Interviewer: The target is a MerR-like DNA binding protein from Flavobacteriaceae: MKSTEYITVTQLCTQYKVTSQWFHKLHDTGLIHITTVEEQPCVSLQAIHQVDKIMRLHQELHVNAEGIDIILNLLEKIDTLQLEMNSLKSRLNIYDTEQ

The starting antibody Fv has a heavy chain (HC) and a light chain (LC), each numbered sequentially: VH: EVQLVQSGAEVKKPGSSVKVSCKASGYITTLYYISWVRQAPGQGLEWMGEISPDDGYTYYAQKFQGRVTITADESTSTAYMELSSLRSEDTAVYYCARGAWLRPFILLYWGQGTLVTVSS VL: NFMLTQPHSVSESPGKTVTISCTRSSGSITSYSVQWYQQRPGSAPTTVIYRNNKRRSGVPDRFSGSIDSSSNSASLTISGLKTEDEADYYCQSGDYPNYVMVFGGGTKLTVL

Structure prediction before any mutation:
Amino acid sequence: MKSTEYITVTQLCTQYKVTSQWFHKLHDTGLIHITTVEEQPCVSLQAIHQVDKIMRLHQELHVNAEGIDIILNLLEKIDTLQLEMNSLKSRLNIYDTEQ
Amino acid sequence: EVQLVQSGAEVKKPGSSVKVSCKASGYITTLYYISWVRQAPGQGLEWMGEISPDDGYTYYAQKFQGRVTITADESTSTAYMELSSLRSEDTAVYYCARGAWLRPFILLYWGQGTLVTVSS
Amino acid sequence: NFMLTQPHSVSESPGKTVTISCTRSSGSITSYSVQWYQQRPGSAPTTVIYRNNKRRSGVPDRFSGSIDSSSNSASLTISGLKTEDEADYYCQSGDYPNYVMVFGGGTKLTVL
């Protein structure tokens, strides 16, 4: 693996026309990772595809960082409900096959 | 319901290739990541790579770079992992696993596993 | 890259509490979330803990995950041990700057 290359949050803000607070909120919610390189907040270029996916959602759907966090929490609840539904179906099949 | 169903066991000769499929059922598929993880007999879990099915972007573990190809067919909700130049050390159970939406490195659902045996 | 180190095995009696450690070799354990997977013999892994301390649906509340920054480690704690908890347990985290997934070596839990 090559040495890790970085892009500054300032450069990302310029490229995507958002404030640095936007990227720091994404970091705080665990969607990206900001690290300090030479006293500047940076993001690894290896993870730039992840940044691009999130920025497409923001730009195309007008969803802010808080909205993305709400969406993720709702998707986790949907996954939970699906697991519970699968468990209930499995228990019903056991009763159906007994006797 | 969300399930990952993999293709059946394979027996391969050294030097050949294997392609394992992983079909995701359920309607929320395109913003998840699909990872491939293998486990040699008696060994731990080893990450091979992942794919973002919506645009086909892939990441590969350095160990497998050049030998592994991960693809996805969004229309059939199926991911594929192809490993070439097989050696006996590649004998393992190969798992696909679905990541969280927009959160890589978090595996929430696991396929049943596909045993690949490499022997002459 | 970093490594996640787990004890090879742990054992404890039914009804007791066991803690499985997961120590990160370089960089902070708090840099990325830690997941825990359970694997019973002959079965695929299942996710029991994700994002440090969140339980998957159906996982009993006697399973808990935690992070300790001072020892640079994560822990899986199982209280009220049952024989059905006997399995291999893997911790896992990510090296986000290099975009790789990292597994611990696994811990065999025996319930005596």

Designer: Every structure and outcome here is computed, and none comes from measurement.

Interviewer: HC Leu102 rests against target Lys53, Ile54 and Leu72, and its backbone hydrogen-bonds to Gln50. Does changing HC leucine 102 to tryptophan improve binding?

Designer: No, predicted binding is far worse, and the binder has no reliable placement. The large indole probably cannot fit where leucine sits among the target's helices.

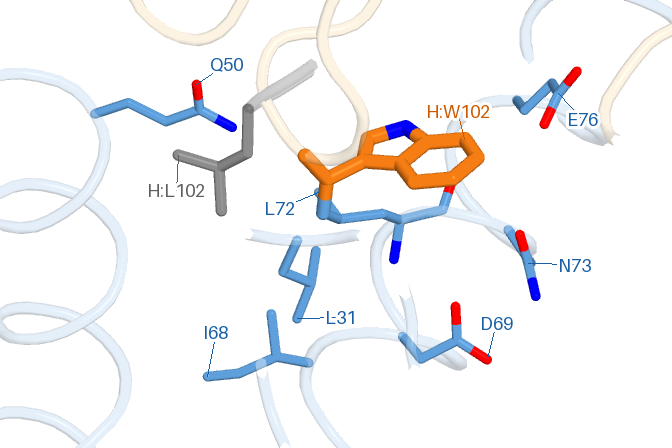
HC leucine 102 to tryptophan, with the old side chain gray, the new one orange, and target residues including Gln50 and Leu72 blue. Only one of the repeated predictions is pictured each time, with dashes for its possible hydrogen bonds; the text follows the consensus of the predictions, so the two can differ.

Interviewer: LC Ser57 touches target Leu83 and hydrogen-bonds to Glu84. Characterise the effect of LC serine 57 to threonine.

Designer: Neutral: predicted binding is about the same. Threonine meets target Thr80 and Leu83, but the hydrogen bond and some contacts elsewhere disappear. Gains and losses may cancel, and the start remains the current lead.

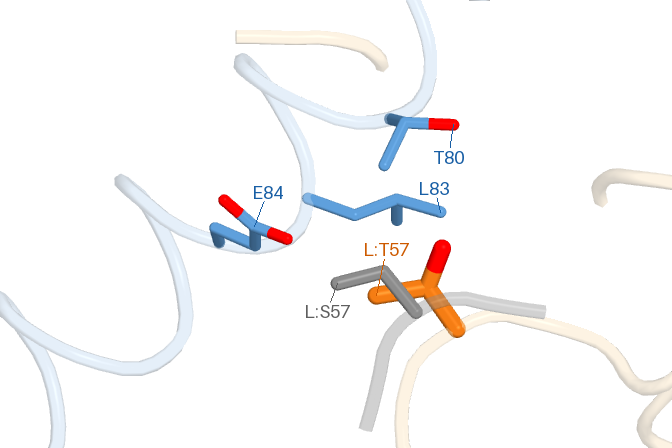
LC serine 57 to threonine, beside target Thr80, Leu83 and Glu84.

Interviewer: HC Leu102 lies against target Ile54 and Leu72, and LC Tyr50 against Glu76. True or false: HC leucine 102 to asparagine with LC tyrosine 50 to asparagine strengthens binding.

Designer: False; modelled binding is much weaker, with no dependable pose. Burying a polar amide among hydrophobic residues is probably costly, though either replacement could be responsible.

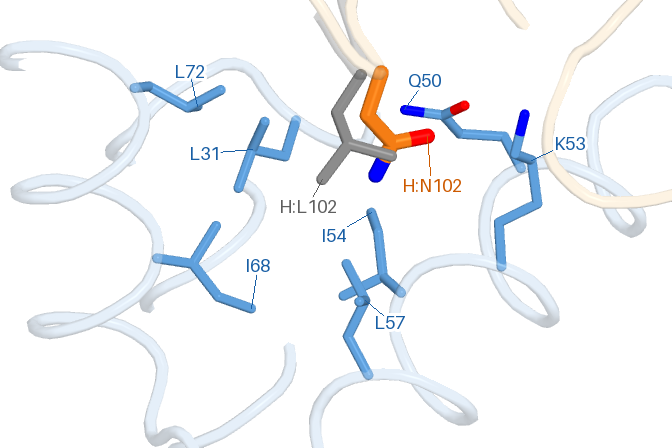
HC leucine 102 to asparagine, overlaid on the earlier pose near target Ile54, Leu57 and Leu72.

Interviewer: HC Arg103 forms a salt bridge with target Asp69, bonds to Thr29's backbone, and touches Leu31 and Leu72. HC Tyr32 grazes target Leu75 and Asp79, HC Pro104 grazes Gln50, and LC Tyr50 meets Glu76. Explain what HC tyrosine 32 to histidine, arginine 103 to threonine and proline 104 to serine do alongside LC tyrosine 50 to asparagine.

Designer: They severely impair predicted binding and leave the pose uncertain. Losing arginine's reach and charge is a plausible cause, but no replacement is isolated.

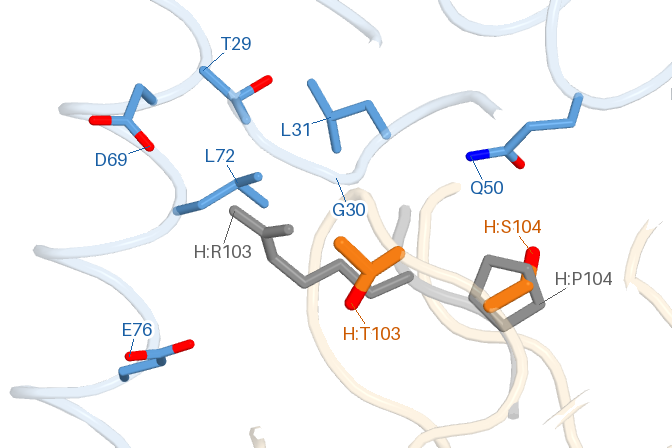
HC arginine 103 to threonine and proline 104 to serine, overlaid on the earlier pose near target Thr29, Gln50 and Asp69.

Interviewer: HC Asp54 pairs with target Lys53, and HC Tyr57 leans on target His49. Tell me whether HC aspartate 54 to tyrosine with tyrosine 57 to leucine affects binding.

Designer: It seems to: predicted binding weakens sharply, and no convincing arrangement emerges. Removing a charge pair and an aromatic contact together may leave this loop poorly anchored.

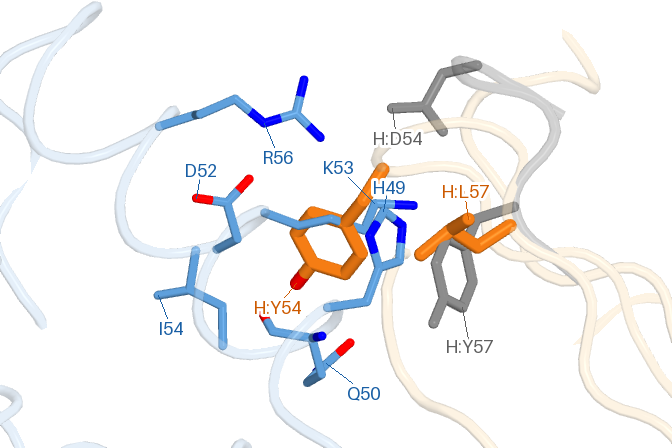
HC aspartate 54 to tyrosine and tyrosine 57 to leucine, overlaid on the earlier pose near target His49 and Lys53.

Interviewer: HC Ser52 hydrogen-bonds to target Lys53, while LC Tyr99 covers target Gln46 and Ala47. Should HC serine 52 to glutamine with LC tyrosine 99 to phenylalanine keep, gain or lose binding?

Designer: It is predicted to gain a great deal, and becomes the current lead. Both residues keep their partners. HC Ile28 gains contact with target Ile78, while polar links to target Arg56 and Gln46 go. Glutamine may reach the lysine more comfortably, but the contacts don't explain so large a gain.

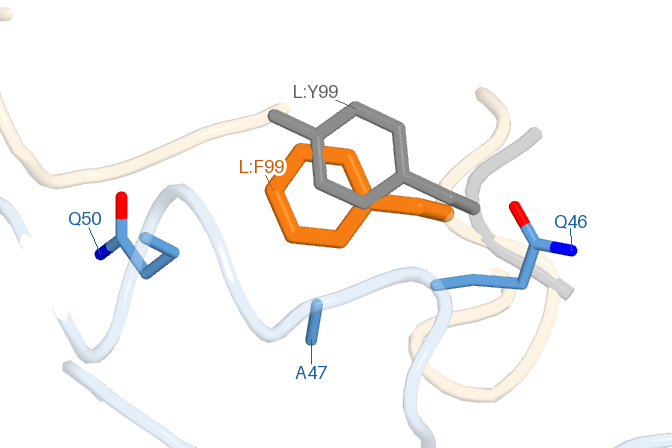
LC tyrosine 99 to phenylalanine, beside target Gln46, Ala47 and Gln50.

Interviewer: HC Tyr57 sits on target His49. More faintly, HC Tyr27 touches target Gln82, HC Tyr59 the Gln46 region, and LC Arg51 Asn73 and Glu76. Do HC tyrosine 27 to phenylalanine, tyrosine 57 to arginine and tyrosine 59 to threonine, plus LC arginine 51 to histidine, improve binding?

Designer: No, computed binding is far worse, without a trustworthy pose. The new arginine may be unwelcome near target Lys53, though the other replacements could contribute.

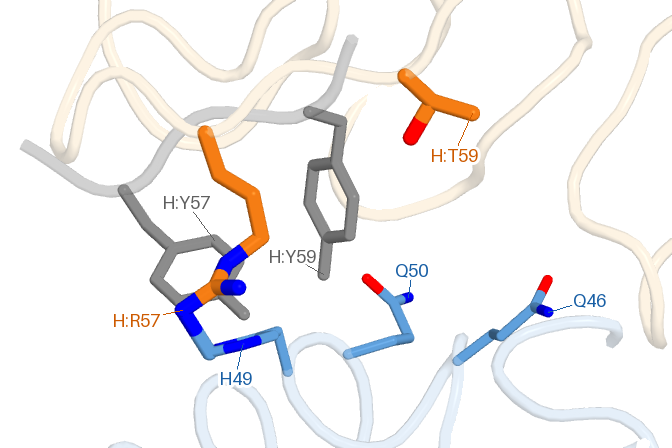
HC tyrosine 57 to arginine and tyrosine 59 to threonine, beside target Gln46, His49 and Gln50.

Interviewer: HC Trp101 and Leu102 together cover target Ile54, Leu57, Leu72 and Leu75. HC Gly26's backbone bonds to target Gln82, and LC Ser31 brushes target His33. Characterise HC glycine 26 to tryptophan, tryptophan 101 to asparagine and leucine 102 to aspartate, with LC serine 31 to tyrosine.

Designer: Strongly unfavourable: predicted binding suffers, and the placement is unreliable. Putting an amide and a charge against that hydrophobic patch is the likeliest cause, although it is not isolated.

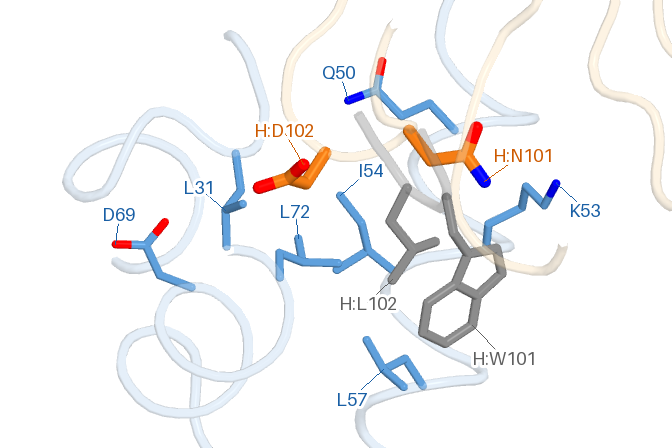
HC leucine 102 to aspartate and tryptophan 101 to asparagine, near target Ile54, Leu57 and Leu72.

Interviewer: HC Gln52 bonds to target Lys53, and HC Tyr59 skims Gln46, His49 and Gln50. LC Ser31 brushes target His33, while LC Tyr96 contacts Ile32, His33 and Ala47. True or false: HC glutamine 52 to aspartate and tyrosine 59 to histidine, with LC serine 31 to aspartate and tyrosine 96 to aspartate, strengthen binding.

Designer: True, predicted binding improves, making this the current lead. HC Asp52 bonds to target His49 and takes over the Lys53 salt bridge from HC Asp54 and Asp55. HC His59 meets target Gln46. Both new LC aspartates hydrogen-bond to target His33, LC Asp31 through its backbone. Better polar pairing probably helps, but the credit belongs to the set.

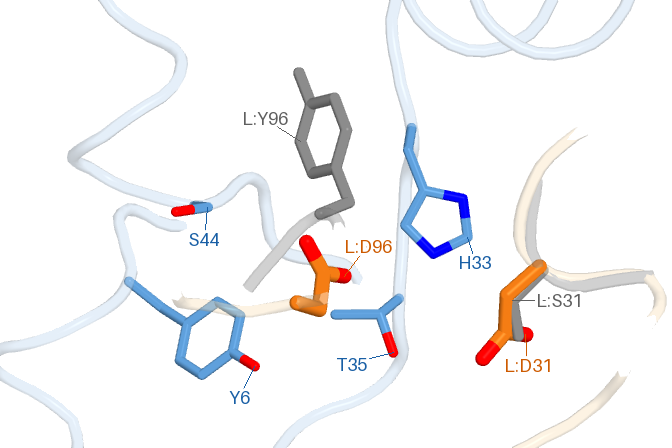
LC tyrosine 96 to aspartate and serine 31 to aspartate near target His33 and Ser44, with the old binder overlaid on the new pose.

Interviewer: HC Thr30 and Leu31 graze target Lys53, the latter also Leu75. HC Tyr109 contacts target Asp79 and Leu83, and LC Phe99 covers Gln46 and Ala47. Explain what HC threonine 30 to methionine, leucine 31 to valine and tyrosine 109 to phenylalanine do with LC phenylalanine 99 to tryptophan.

Designer: They leave predicted binding essentially unchanged and are not kept. Methionine finds no lasting partner, valine stays peripheral, and both aromatics retain their contacts, suggesting those sites accept different rings.

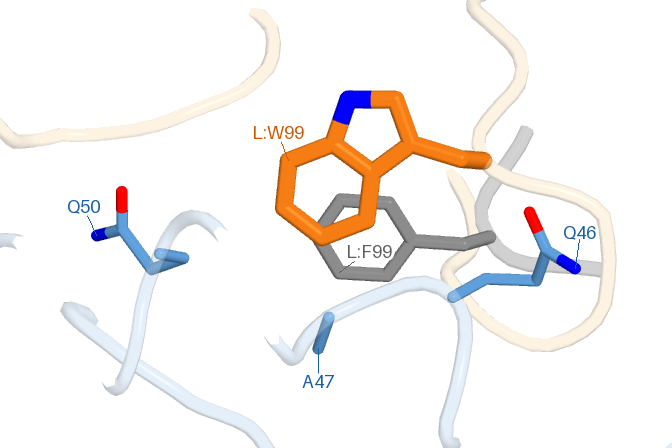
LC phenylalanine 99 to tryptophan, beside target Gln46, Ala47 and Gln50.

Interviewer: HC Asp52 engages target His49 and Lys53, and HC Pro104 touches target Leu31. Tell me whether HC aspartate 52 to tryptophan with proline 104 to tyrosine affects binding.

Designer: It doesn't appear to in the predictions, so the current lead stays. Tryptophan lies against target His49 and Lys53, and tyrosine bonds to Ala47's backbone. HC Asp54 and Asp55 resume pairing with the lysine, perhaps compensating for the lost charge.

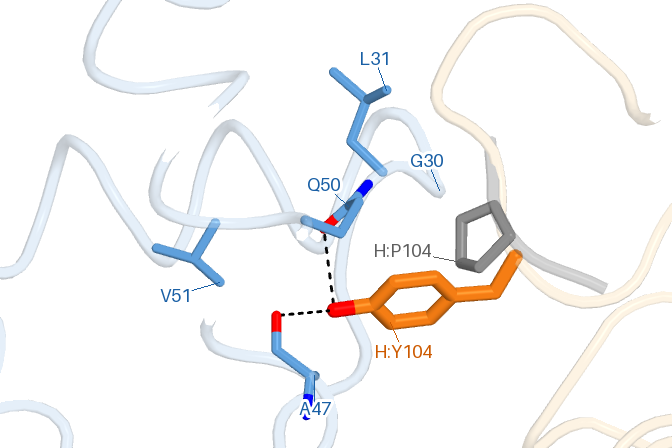
HC proline 104 to tyrosine, near target Leu31, Ala47 and Gln50.

Interviewer: LC Asp96 hydrogen-bonds to target His33. Is the LC aspartate 96 to serine variant expected to keep, gain or lose binding?

Designer: It is expected to lose binding. Serine still touches the histidine, but the hydrogen bond goes, as do some contacts elsewhere. Aspartate's reach or charge probably suits this polar patch better.

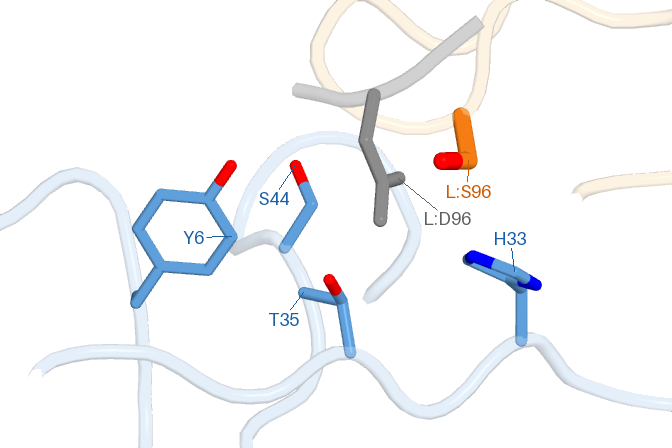
LC aspartate 96 to serine, near target Tyr6, His33 and Ser44.

Interviewer: LC Pro97 nestles against target Glu5 and Tyr6, its backbone bonding to Ser44. Does LC proline 97 to serine improve binding?

Designer: No, it is predicted to bind worse. Serine makes only glancing contacts, although LC Asp96 picks up a backbone bond to target Ser44. Proline's ring likely provides both packing and a firm loop shape.

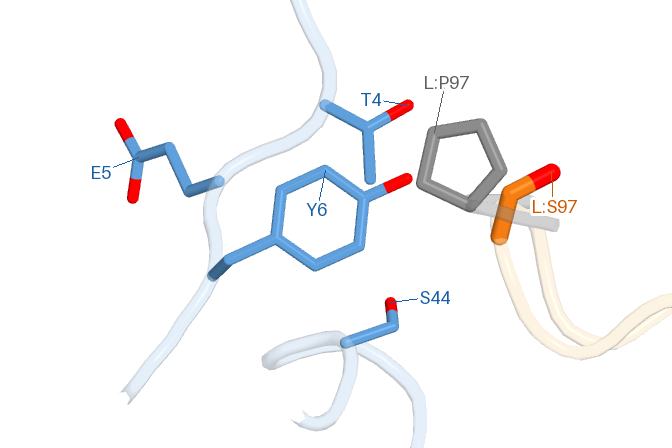
LC proline 97 to serine, near target Glu5, Tyr6 and Ser44.

Interviewer: LC Tyr50 hydrogen-bonds to target Glu76, and LC Arg51 just reaches target Thr29. Characterise LC tyrosine 50 to leucine with arginine 51 to tryptophan.

Designer: Unfavourable: modelled binding suffers. Tryptophan settles against target Thr29 and Gly30, but leucine makes no consistent contact. The extra packing apparently cannot repay losing a hydrogen-bond donor and a positive charge near the glutamate.

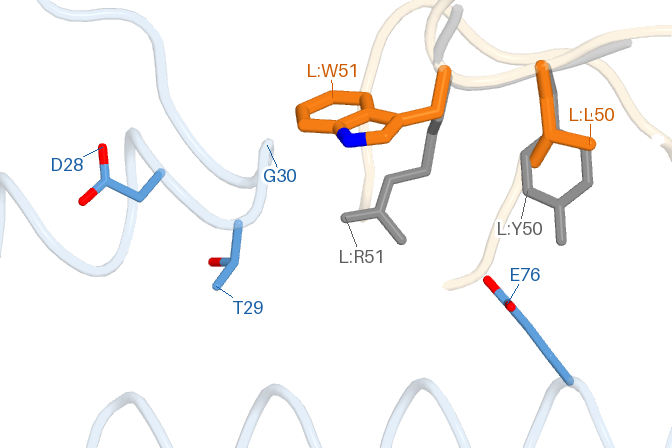
LC arginine 51 to tryptophan and tyrosine 50 to leucine, near target Thr29, Gly30 and Glu76.

Interviewer: HC Thr29 touches target Leu75. True or false: HC threonine 29 to phenylalanine strengthens binding.

Designer: True, predicted binding improves, and this becomes the current lead. Phenylalanine itself has no stable target contact, yet HC Trp101 gains packing against target Leu57, Ile71 and Leu72, while HC Tyr33 loses some contacts. The benefit may be indirect, through repositioned loops.

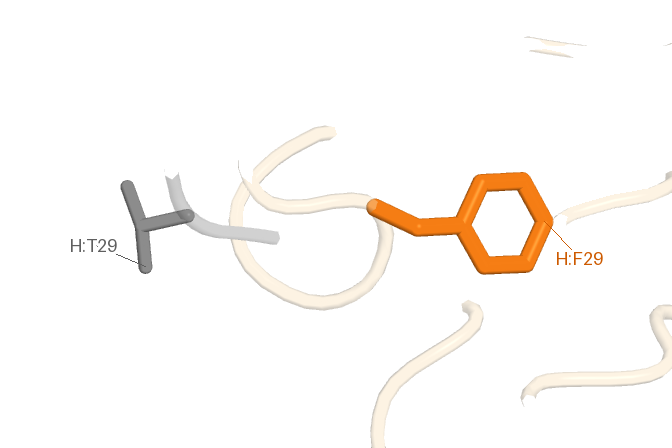
HC threonine 29 to phenylalanine, with the old binder overlaid on the new pose and no target residue close enough to draw.

Interviewer: HC Tyr57 still leans on target His49. Explain what HC tyrosine 57 to phenylalanine does.

Designer: It leaves predicted binding about the same and is not kept. The ring maintains the contact, so the hydroxyl seems dispensable.

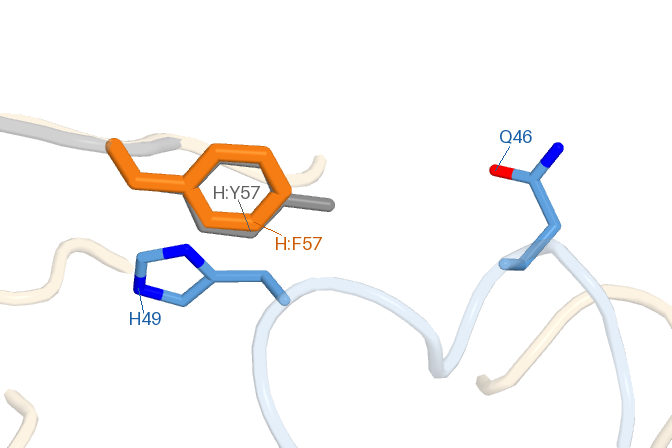
HC tyrosine 57 to phenylalanine, beside target Gln46 and His49.

Interviewer: Which design is best overall?

Designer: The one carrying HC Phe29, Asp52 and His59 with LC Asp31, Asp96 and Phe99. It has a confidently modelled interface and is predicted to bind far better than the start: VH: EVQLVQSGAEVKKPGSSVKVSCKASGYIFTLYYISWVRQAPGQGLEWMGEIDPDDGYTHYAQKFQGRVTITADESTSTAYMELSSLRSEDTAVYYCARGAWLRPFILLYWGQGTLVTVSS VL: NFMLTQPHSVSESPGKTVTISCTRSSGSITDYSVQWYQQRPGSAPTTVIYRNNKRRSGVPDRFSGSIDSSSNSASLTISGLKTEDEADYYCQSGDDPNFVMVFGGGTKLTVL

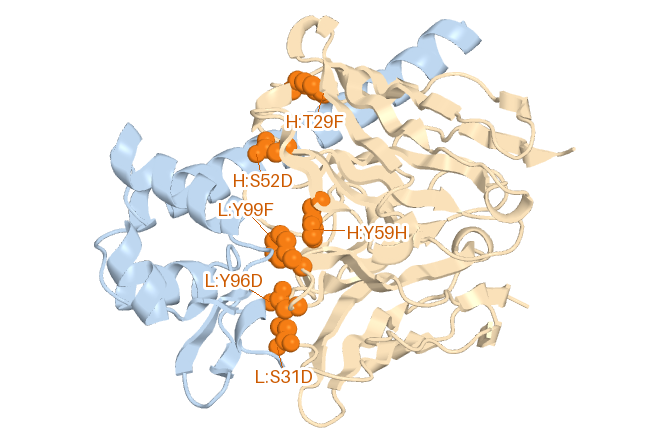
The final complex, with the target pale blue, the binder pale orange and side chains that differ from the start as orange spheres.

Interviewer: What does this target want from a binder?

Designer: The predictions favour a hydrophobic centre, with HC Trp101 and Leu102 against target Ile54, Leu57, Ile71, Leu72 and Leu75, and HC Arg103 reaching the target backbone alongside.

Around it they favour matched polar groups: an aspartate at or near HC 52 for target Lys53, LC Asp31 and Asp96 around target His33 and Ser44, and LC Tyr50 and Arg51 for target Glu76. Proline suits LC 97, while HC 57, HC 109 and LC 99 each accept more than one aromatic ring. Phenylalanine at HC 29 appears to help indirectly.

They argue against a much bulkier residue at HC 102 and serine at LC 96 or 97. Less certainly, because those replacements come in groups, they discourage making the centre polar or removing the partners of target Glu76.